The target is the DUF1828 domain-containing protein from the Bacteroidota/Chlorobiota group, and the binder is a nanobody.

Target sequence: MKSKASWVELYRNKKGVIYQCENTHKFIVEFGGTTTFFTFQQFKDFGRVIAQINLNVMLERIERAFDVEIIYLPQNDQIYQLEVCEVYYLKDLLAGAKAFLELNSLLHELAISAFETENCSIA

Starting nanobody, with residues numbered sequentially along the chain: QVQLVESGGGLVQPGGSLRLSCAASGSISSPNIMGWYRQAPGEQRESVASMANDGDTDYADSVKGRFTISRDNAKNTVALQMNSLKPEDTAVYYCHALLYEGRSLTDYWGQGTQVTVSS

The predicted pose of the binder on its target:
């Protein structure tokens, strides 16, 4: 059992939460009662693919029994079985974490740029 | 049944260039992501470059400006142009495809092609 003390929360919604481990830099996705660990590249690829799932196509399949999307991640030893609502929340979760990372990267660049512009005068 | 076939590896001197190619064989939809990973002896496999089917690209910091990924979605092929090669680029390079099809997200991997940068 790994301690969550080193996990920094990136984004949370009704169905899950995403963290990044400060020590390993791996991403942790807790969703639907499961926990999945990703490298940075795996996390980016997962987000890119989940964003491409078309919810309208899923809704059009409603007359098929058990409207469930299966997402098998053999490298992460994980299988997600998701209803349309769960796919919606997973899309939101991954998009929210991406936005958080992009905002933090921008703030870091602005802080560095402000420092390099100088006038860090001693009062 | 999908097979990824790499080509273009070999031995090259520092500063040289190589072009890796990979074709997906079999009857598949266009992969959502195609790309390249590499693994040096005793190291973990790492991503080098990837390209989504909408043209979005991603590069490892260590290869930015030196490597260029390109993709032909109609042929399900991906290529990696490697310029200004360094000894640190020595590794087995693996073609990778990520395909969402039939309600499954599946990784496909090539057998790998050796790239050696040495004088």
């Amino acid at each position: 059992m790994k301690s969550k003390a080193s996990w920094v929360e990136l984004y949370r919604n009704k169905k899950g939460v995403i963290y990044q481990c400060e020590n390993t830099h791996k991403f942790i996705v807790e969703f639907g009662g499961t926990t999945t660990f990703f490298t940075f590249q795996q996390f980016k690829d997962f987000g890119r693919v989940i964003a491409q799932i078309n919810l309208n196509v899923m809704l059009e399949r409603i007359e098929r029994a058990f409207d469930v999307e299966i997402i098998y991640l053999p490298q992460n030893d994980q299988i997600y079985q998701l209803e349309v609502c769960e796919v919606y929340y997973l899309k939101d979760l991954l998009a929210g974490a991406k936005a958080f990372l992009e905002l933090n990267s921008l703030l870091h660049e602005l802080a560095i740029s402000a420092f390099e512009t100088e006038n860090c005068s001693i009062a | 049944q999908v097979q990824l076939v790499e080509s273009g590896g070999g031995l090259v001197q520092p500063g040289g260039s190589l072009r890796l190619s990979c074709a997906a064989s079999g009857s598949i939809s266009s992969p959502n992501i195609m790309g390249w990973y590499r693994q040096a002896p005793g190291e973990q496999r790492e991503s080098v470059a990837s390209m989504a089917n909408d043209g979005d690209t991603d590069y490892a910091d260590s290869v930015k400006g030196r490597f260029t990924i390109s993709r032909d979605n109609a042929k399900n092929t991906v290529a990696l142009q490697m310029n200004s090669l360094k000894p640190e680029d020595t590794a087995v390079y693996y073609c990778h495809a990520l395909l969402y099809e039939g309600r499954s997200l599946t990784d496909y991997w090539g057998q790998g092609t050796q790239v050696t940068v040495s004088s």

Everything below, the structures as well as the verdicts on binding, was computed from predicted models of the complex; none of it was measured in a laboratory.

## Design 1: Asp56 to Asn, Leu105 to Ser

This design combined two substitutions, Asp56 to Asn in CDR2 and Leu105 to Ser in CDR3. Its predicted affinity was much lower than that of the starting nanobody, which remained the running best. In the starting model, Asp56 made a salt bridge with the target's Arg48, and its backbone hydrogen-bonded to the same residue. Leu105 lay against a greasy patch formed by the target's Val49, Ile71 and Leu73. The altered complex was not modelled with confidence, so its new contacts cannot be read. Asn has no charge to pair with Arg48, and Ser is small and polar where Leu was greasy, so either change could plausibly have hurt. Made together, they cannot be told apart.

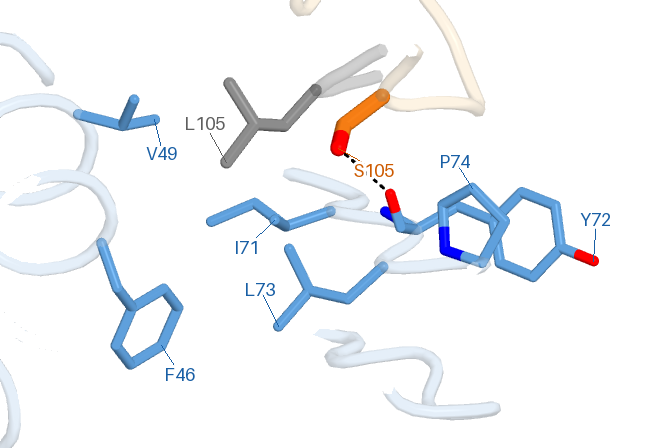
Close-up of Leu105 to Ser, with the old side chain in gray, the new one in orange and the target's residues, including Val49, Ile71 and Leu73, in blue. Throughout, dashed lines are the polar contacts of just the one model drawn; a bond that most other predictions lack is treated as absent in the text.

## Design 2: Tyr100 to Ser

Here a single CDR3 residue changed, Tyr100 to Ser, and predicted affinity was lower. The starting nanobody stayed in place as the running best. Tyr100 had packed on the target's Val49, Ile53 and Glu69 and had also hydrogen-bonded to Glu69, so one side chain served both greasy and polar neighbors. The model of the Ser version was too uncertain to show what replaced those contacts. A likely reason for the drop is the loss of the large aromatic ring: Ser can still hydrogen-bond, but it offers very little surface for packing.

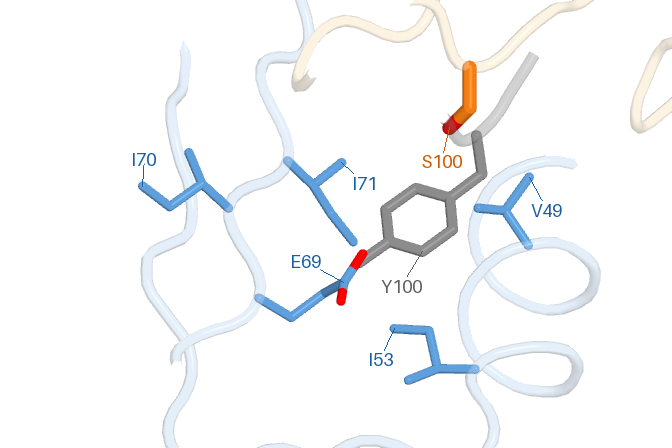
Close-up of Tyr100 to Ser, with the target's Val49, Ile53, Glu69, Ile70 and Ile71 drawn.

## Design 3: Ser50 to Trp

The substitution was Ser50 to Trp, in CDR2. Predicted affinity came out much lower, and the running best did not change. Ser50 is a small residue that had hydrogen-bonded to the target's Arg48. No trustworthy placement of the Trp emerged, so whether it kept any link to Arg48 is unknown. Trp is far bulkier than Ser, and the probable problem is that this small, polar position had no room for it.

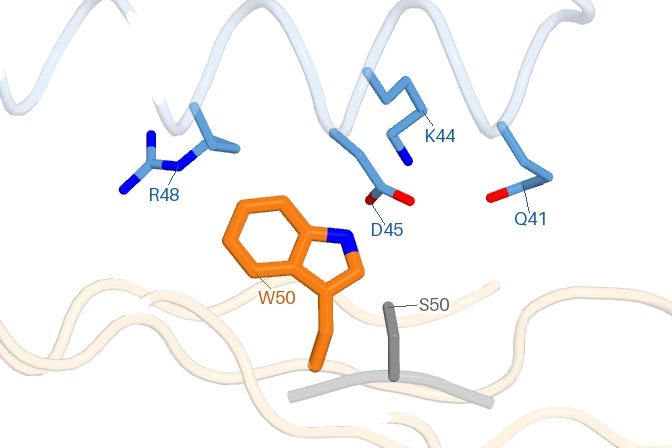
Close-up of Ser50 to Trp, with the target's Gln41, Lys44, Asp45 and Arg48 drawn.

## Design 4: Leu98 to Phe, Tyr100 to Lys

Two CDR3 substitutions were made together, Leu98 to Phe and Tyr100 to Lys. The result was a lower predicted affinity, and the starting nanobody was still the one to beat. Leu98 had packed on the target's Asp45 and Val49, while Tyr100 had covered Val49, Ile53 and Glu69 and hydrogen-bonded to Glu69. The predicted pose was again too unsure to reveal the new contacts. Lys carries a positive charge that could in principle attract Glu69, but it lacks the aromatic ring that had packed beside Val49 and Ile53. That loss may have contributed, though the pairing leaves the share of Leu98 to Phe unknown.

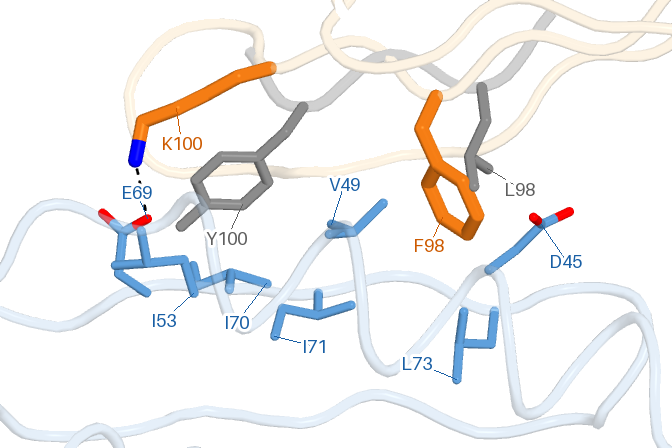
Close-up of Tyr100 to Lys and Leu98 to Phe, with target residues including Asp45, Val49, Ile53 and Glu69 drawn.

## Design 5: Asn53 to Leu, Leu98 to Phe

Asn53 to Leu in CDR2 was combined with Leu98 to Phe in CDR3. Predicted affinity was lower once more, so neither substitution was carried forward. Asn53 had hydrogen-bonded to the target's Gln52, and Leu98 had packed on Asp45 and Val49. With no dependable model of the new complex, the fate of both contacts is unclear. Leu cannot make the side-chain hydrogen bond that Asn made, which may be part of the cost. The larger Phe at position 98 is an equally open suspect.

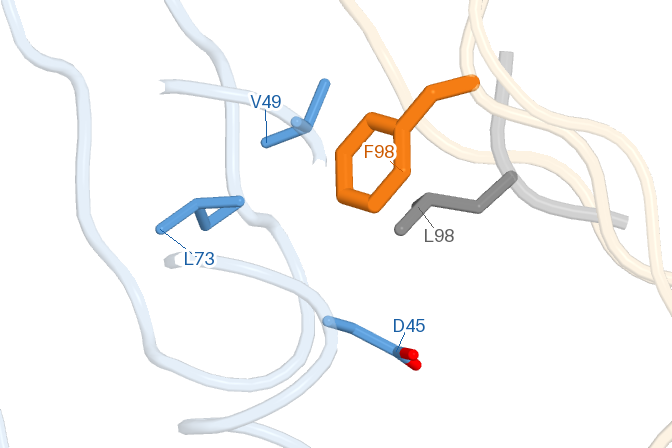
Close-up of Leu98 to Phe, with the target's Asp45, Val49 and Leu73 drawn.

## Design 6: Asn32 to Tyr, Leu98 to Trp

This design paired Asn32 to Tyr in CDR1 with Leu98 to Trp in CDR3. Predicted affinity was essentially unchanged, and the starting nanobody was kept. Asn32 had hydrogen-bonded to the target's Gln52; Tyr32 instead packed on Gln52 and Ile53. At position 98, Leu had touched Asp45 and Val49, whereas Trp packed on Val49 and Leu73. Nearby, the backbone of the binder's Leu105 gained a hydrogen bond with that of the target's Ile70, and the binder's Thr106 came to pack on Tyr72. The likeliest reading is an even trade, in which extra packing made up for the lost hydrogen bond and the lost contact with Asp45.

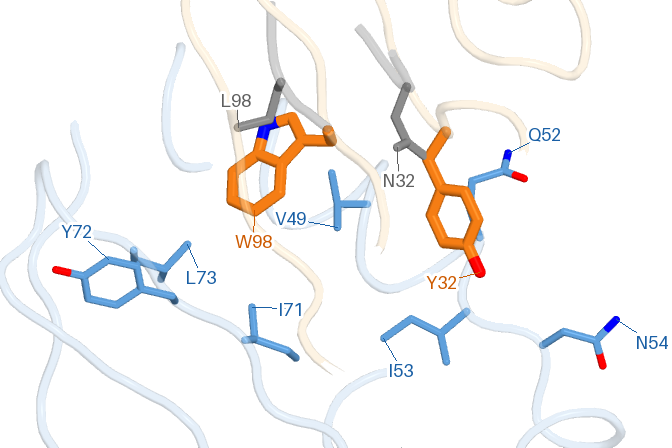
Close-up of Asn32 to Tyr and Leu98 to Trp, with target residues including Val49, Gln52, Ile53 and Leu73 drawn.

## Design 7: Ala52 to Arg

Ala52 to Arg, in CDR2, left predicted affinity about where it was. The running best was not replaced. Ala52 had made only marginal contact with the target's Arg48. The new Arg did far more on paper: its side chain hydrogen-bonded to the backbone of Arg48 and packed on both Arg48 and Gln52. Added contacts do not always add affinity. Here, one possible offset is that two positively charged Arg side chains were brought close together.

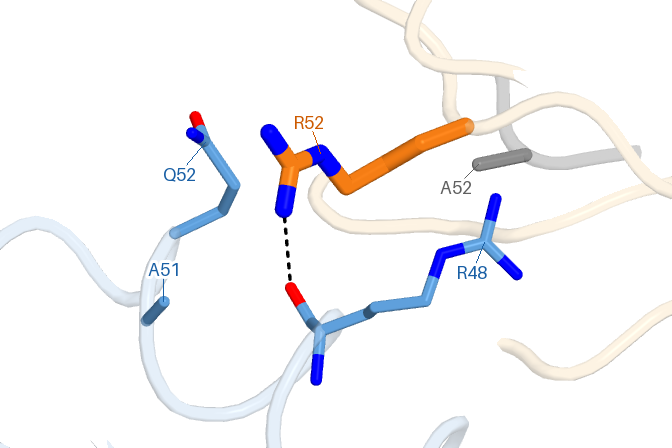
Close-up of Ala52 to Arg, with the target's Arg48, Ala51 and Gln52 drawn.

## Design 8: Asp56 to Glu, Asp107 to Phe

The substitutions were Asp56 to Glu in CDR2 and Asp107 to Phe in CDR3. Together they gave a much lower predicted affinity, and the starting nanobody remained the reference. Asp56 had held the target's Arg48 through a salt bridge and a backbone hydrogen bond, and Asp107 had packed on Gln75. The new complex could not be modelled reliably. Glu keeps the negative charge of Asp, while Phe swaps a charged residue for a large greasy one beside the polar Gln75. The second change therefore looks the more disruptive, but this design alone cannot prove it.

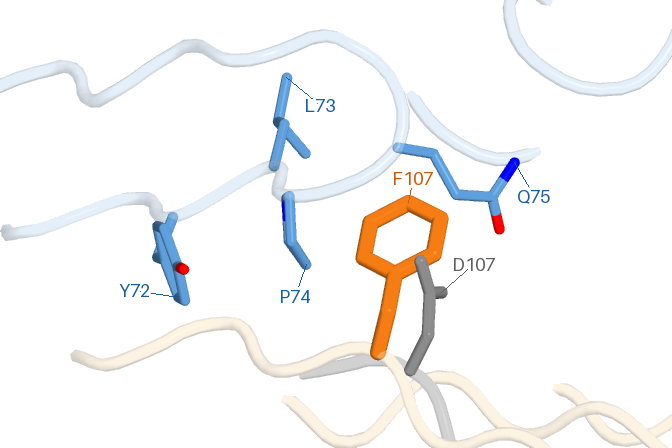
Close-up of Asp107 to Phe, with the target's Tyr72, Leu73, Pro74 and Gln75 drawn.

## Design 9: Asn53 to Ile

Asn53 to Ile was tried by itself, and predicted affinity was higher. This design became the running best, so Ile53 was carried forward. In CDR2, Asn53 had hydrogen-bonded to the target's Gln52; Ile53 packed against that same residue instead. Elsewhere, the binder's Tyr37 gained packing on Gln41. The gain may reflect a greasy side chain being partly covered at the interface, but a swap of one contact for another with Gln52 does not fully explain it.

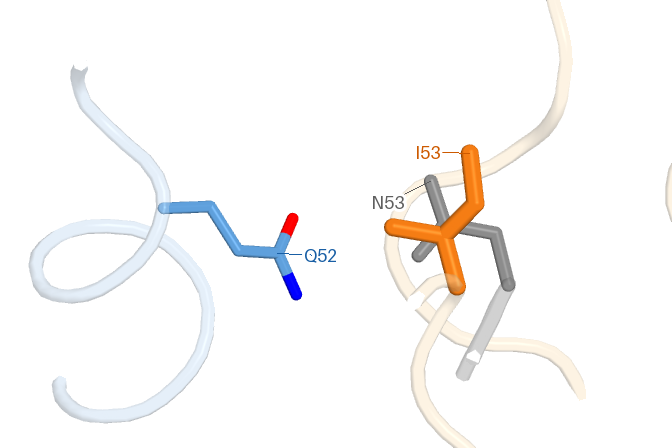
Close-up of Asn53 to Ile, with the target's Gln52 drawn.

## Design 10: Arg103 to Gly

Starting now from the Ile53 nanobody, Arg103 in CDR3 was changed to Gly. Predicted affinity was much higher, and Gly103 joined Ile53 in the running best. Arg103 had packed on the target's Ile70, and its backbone had paired with that of Tyr72. Gly gave up the packing but kept the backbone hydrogen bond. The binder's Tyr100 gained packing on the target's Ile53, while Tyr37 lost its contact with Gln41. A probable reason lies in charge: in the starting model, Arg103 sat near the target's Arg61 and Arg64, and removing it took away a clash of like charges.

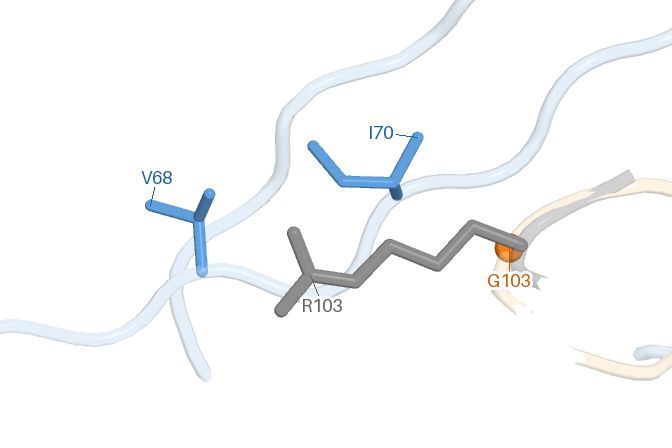
Close-up of Arg103 to Gly, with the target's Val68 and Ile70 drawn.

## Design 11: Ser30 to Pro

Ser30 to Pro, in CDR1, made no real difference to predicted affinity, and the running best stood. Neither Ser30 nor Pro30 had a steady contact with the target. The one recorded change was indirect: the binder's Asn32 no longer packed on Val49. A residue that does not touch the target would be expected to have little direct influence, and that fits the flat result.

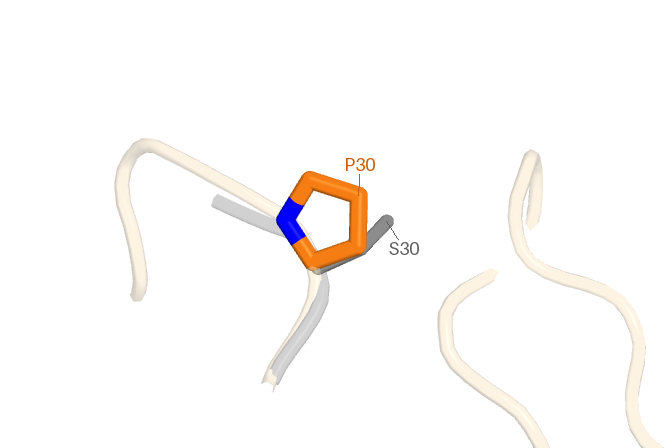
Close-up of Ser30 to Pro, where no target residue is close enough to be drawn.

## Design 12: Ser50 to Ala

This substitution, Ser50 to Ala, was about as small as a change can be, yet predicted affinity was much lower. Ser50 was retained. It had hydrogen-bonded to the target's Arg48, and Ala50 merely grazed Gln41. The surroundings shifted too. The backbone hydrogen bond from Asp56 to Arg48 disappeared, and Tyr100 lost both its hydrogen bond to the backbone of Ile70 and its packing on Ile71. Some contacts appeared in exchange: Ile33 and Leu98 packed on Val49, and Asp58 formed a salt bridge with Arg48. These did not compensate. Ala has no polar group in its side chain, so the lost link to Arg48 is the likely root of the drop.

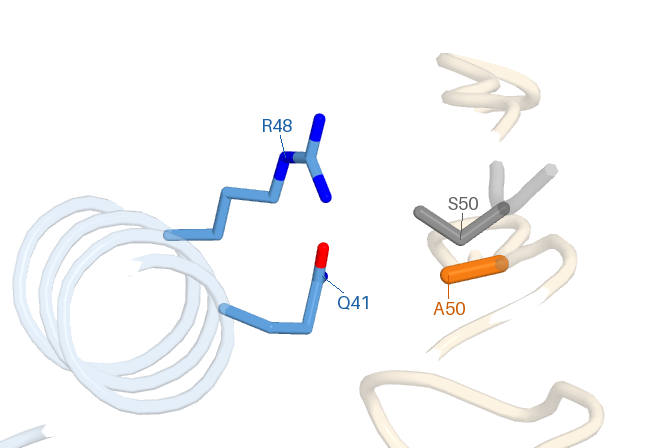
Close-up of Ser50 to Ala, with the target's Gln41 and Arg48 drawn.

## Design 13: Ser104 to Val, Leu105 to Phe

Two neighboring CDR3 residues changed together, Ser104 to Val and Leu105 to Phe. Predicted affinity was higher, and both substitutions entered the running best alongside Ile53 and Gly103. Val104 packed on the target's Tyr72, as Ser104 had. Leu105 had packed on Val49 and Leu73; Phe105 covered those two and also reached Phe46 and Ile71, while its backbone kept the hydrogen bond with that of Tyr72. The binder's Ile33 gained packing on Val49, and Tyr100 lost its packing on Glu69. The larger aromatic side chain probably filled the greasy patch better, but Val104 may have helped as well, and the pair was not separated.

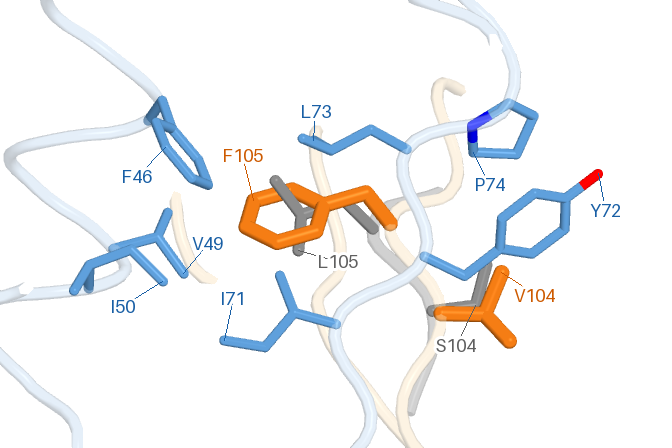
Close-up of Leu105 to Phe and Ser104 to Val, with target residues including Phe46, Val49, Ile71, Tyr72 and Leu73 drawn.

## Design 14: Phe105 to Glu

The newly placed Phe105 was replaced by Glu, and predicted affinity was much lower. Phe105 therefore stayed. Its packing on the target's Phe46, Val49, Ile71 and Leu73 shrank to a contact with Leu73 alone, although the backbone hydrogen bond with Tyr72 survived. Asn32 and Ile33 also let go of Val49. New polar contacts arose: Ser47 hydrogen-bonded to Gln41, and Asp56 formed a salt bridge with the target's Lys98. Asp58 also packed on Lys44. They were not enough. The likely reason is simple: a charged side chain is poorly suited to a greasy patch.

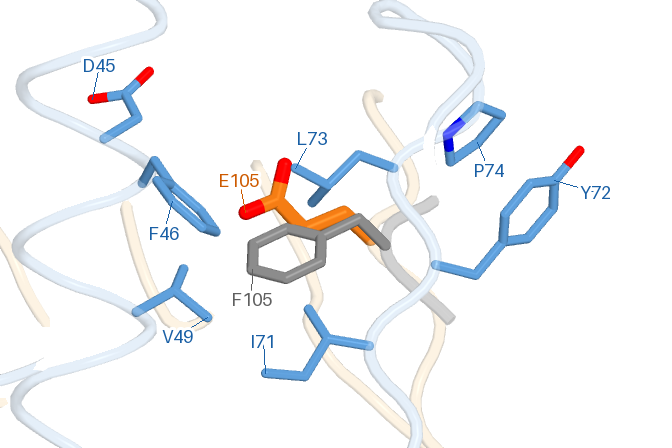
Close-up of Phe105 to Glu, with target residues including Phe46, Val49, Ile71, Tyr72 and Leu73 drawn.

## Design 15: Ser50 to Asp

With Ser50 to Asp, predicted affinity was about the same, and the running best kept its Ser. The hydrogen bond from Ser50 to the target's Arg48 gave way to a salt bridge between Asp50 and Arg48, plus a hydrogen bond to Gln41. Against this, Asp50 sat close to the target's Asp45, another negative charge, and Ser47 lost its packing on Gln41. The attraction to Arg48 and the repulsion from Asp45 may roughly have cancelled.

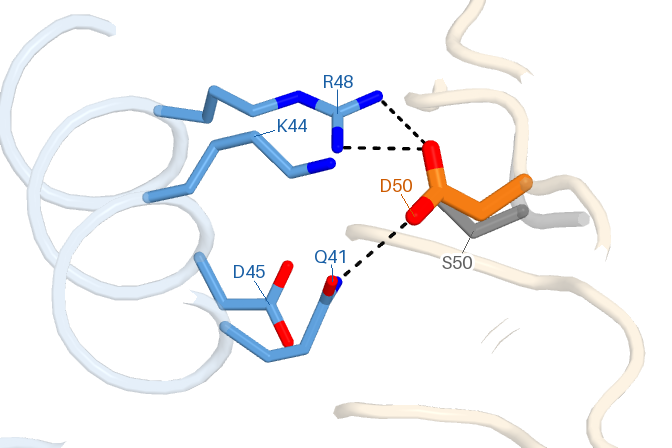
Close-up of Ser50 to Asp, with the target's Gln41, Lys44, Asp45 and Arg48 drawn.

## Design 16: Asn32 to Leu

Asn32 to Leu, in CDR1, gave a much lower predicted affinity and was not carried forward. In the running best, Asn32 packed on the target's Val49. A greasy Leu might seem well matched to Val49, yet the complex was no longer modelled with confidence. The known contacts do not explain so large a fall, and without a reliable new pose the cause remains open.

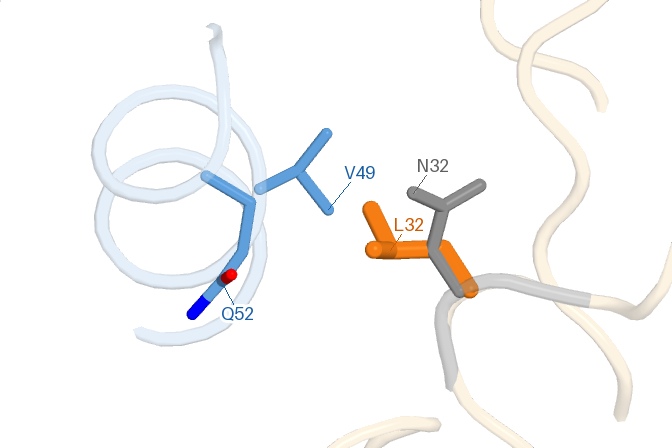
Close-up of Asn32 to Leu, with the variant laid onto the earlier design's pose and the target's Val49 and Gln52 drawn.

## Design 17: Asp56 to Glu

Asp56 to Glu, now made alone, held predicted affinity about level. Asp56 remained in the running best. Its salt bridge and backbone hydrogen bond to the target's Arg48 were replaced by packing on Arg48 and a salt bridge with the target's Lys98. Ser47 gained a hydrogen bond to Gln41, and Asp58 packed on Lys44. Both residues are negatively charged, and the longer Glu apparently found another positive partner, which could explain why little was lost.

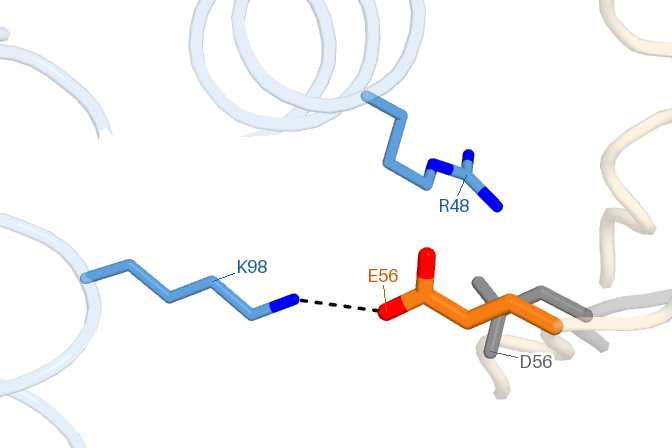
Close-up of Asp56 to Glu, with the target's Arg48 and Lys98 drawn.

## Design 18: Val104 to Tyr

Changing Val104 to Tyr made predicted affinity much lower, so Val104 was kept. Tyr104 still packed on the target's Tyr72 and even added a contact with Pro74. By contacts alone, this should not have been harmful. The greater bulk of Tyr may have strained the fit, but the contacts do not show it.

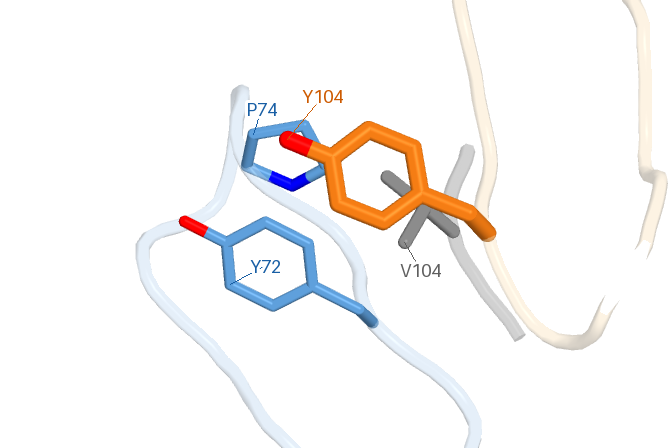
Close-up of Val104 to Tyr, with the target's Tyr72 and Pro74 drawn.

## The best design

The overall best was the nanobody from design 13, which carries Asn53 to Ile, Arg103 to Gly, Ser104 to Val and Leu105 to Phe. Its predicted affinity was much higher than that of the starting nanobody, and its interface was modelled with confidence.

Final nanobody sequence: QVQLVESGGGLVQPGGSLRLSCAASGSISSPNIMGWYRQAPGEQRESVASMAIDGDTDYADSVKGRFTISRDNAKNTVALQMNSLKPEDTAVYYCHALLYEGGVFTDYWGQGTQVTVSS

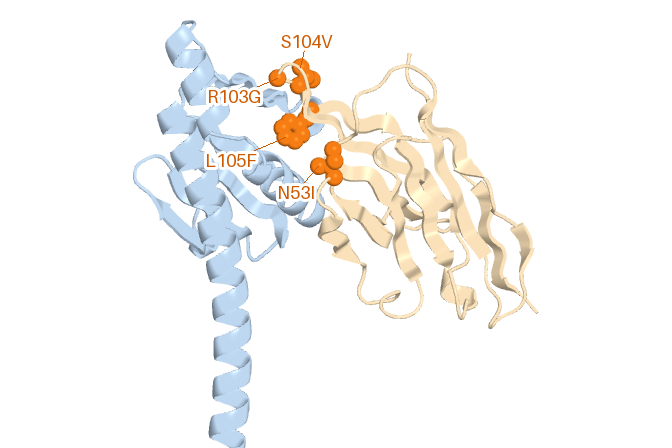
The whole final complex, with the target in pale blue, the binder in pale orange and the side chains that differ from the start shown as orange spheres.

## What this target wants from a binder

The predictions favor a binder that fills a greasy patch with CDR3 and holds the neighboring charged helix with CDR2. The patch is formed by the target's Phe46, Val49, Ile71 and Leu73, and position 105 is its main partner. A large greasy side chain is favored there: Phe was part of an improved pair, and replacing it with Glu alone was very costly. Ser at 105 also appeared in a poor design, though together with another change. Tyr100 adds an aromatic ring beside Val49, Ile53 and Ile71 along with polar contacts to Glu69 and the backbone of Ile70. Ser was worse at that position, and so was Lys in a paired design.

In CDR2, the target's Arg48 calls for polar or negatively charged partners. Position 50 is best kept small and able to bond with Arg48: Ser and Asp scored alike, while Ala and Trp were much worse. Position 56 favors a negative charge, with Asp and Glu about equal. Asp58, which pairs with Lys44, was never varied, so its importance is only suggested by its contacts. At position 53, Ile was favored over Asn; Leu was tried only beside Leu98 to Phe, so it has not been judged fairly.

Position 103 favors Gly over Arg, consistent with keeping positive charge away from the target's Arg61 and Arg64. Its backbone pairing with Tyr72 is worth preserving. Beside it, Val104 is favored over the bulkier Tyr, although the advantage of Val over Ser was never isolated.

Some positions call for caution. Asn32 should not become Leu, even though the reason is unclear; Tyr was tolerated there in combination with Trp98. Leu98 is a sensible default, since Phe appeared only in poorer pairs and Trp only in a neutral one. Asp107 is probably best left alone: Phe there was part of a much poorer design, while its companion change, Asp56 to Glu, was harmless when later made alone in an improved background.

The broader lesson is that more contacts did not reliably mean higher predicted affinity. Arg52 and Tyr104 both added contacts without any gain. What the predictions rewarded was matching character: greasy against greasy, negative against positive, and no bulk or like charge where the target leaves no place for it.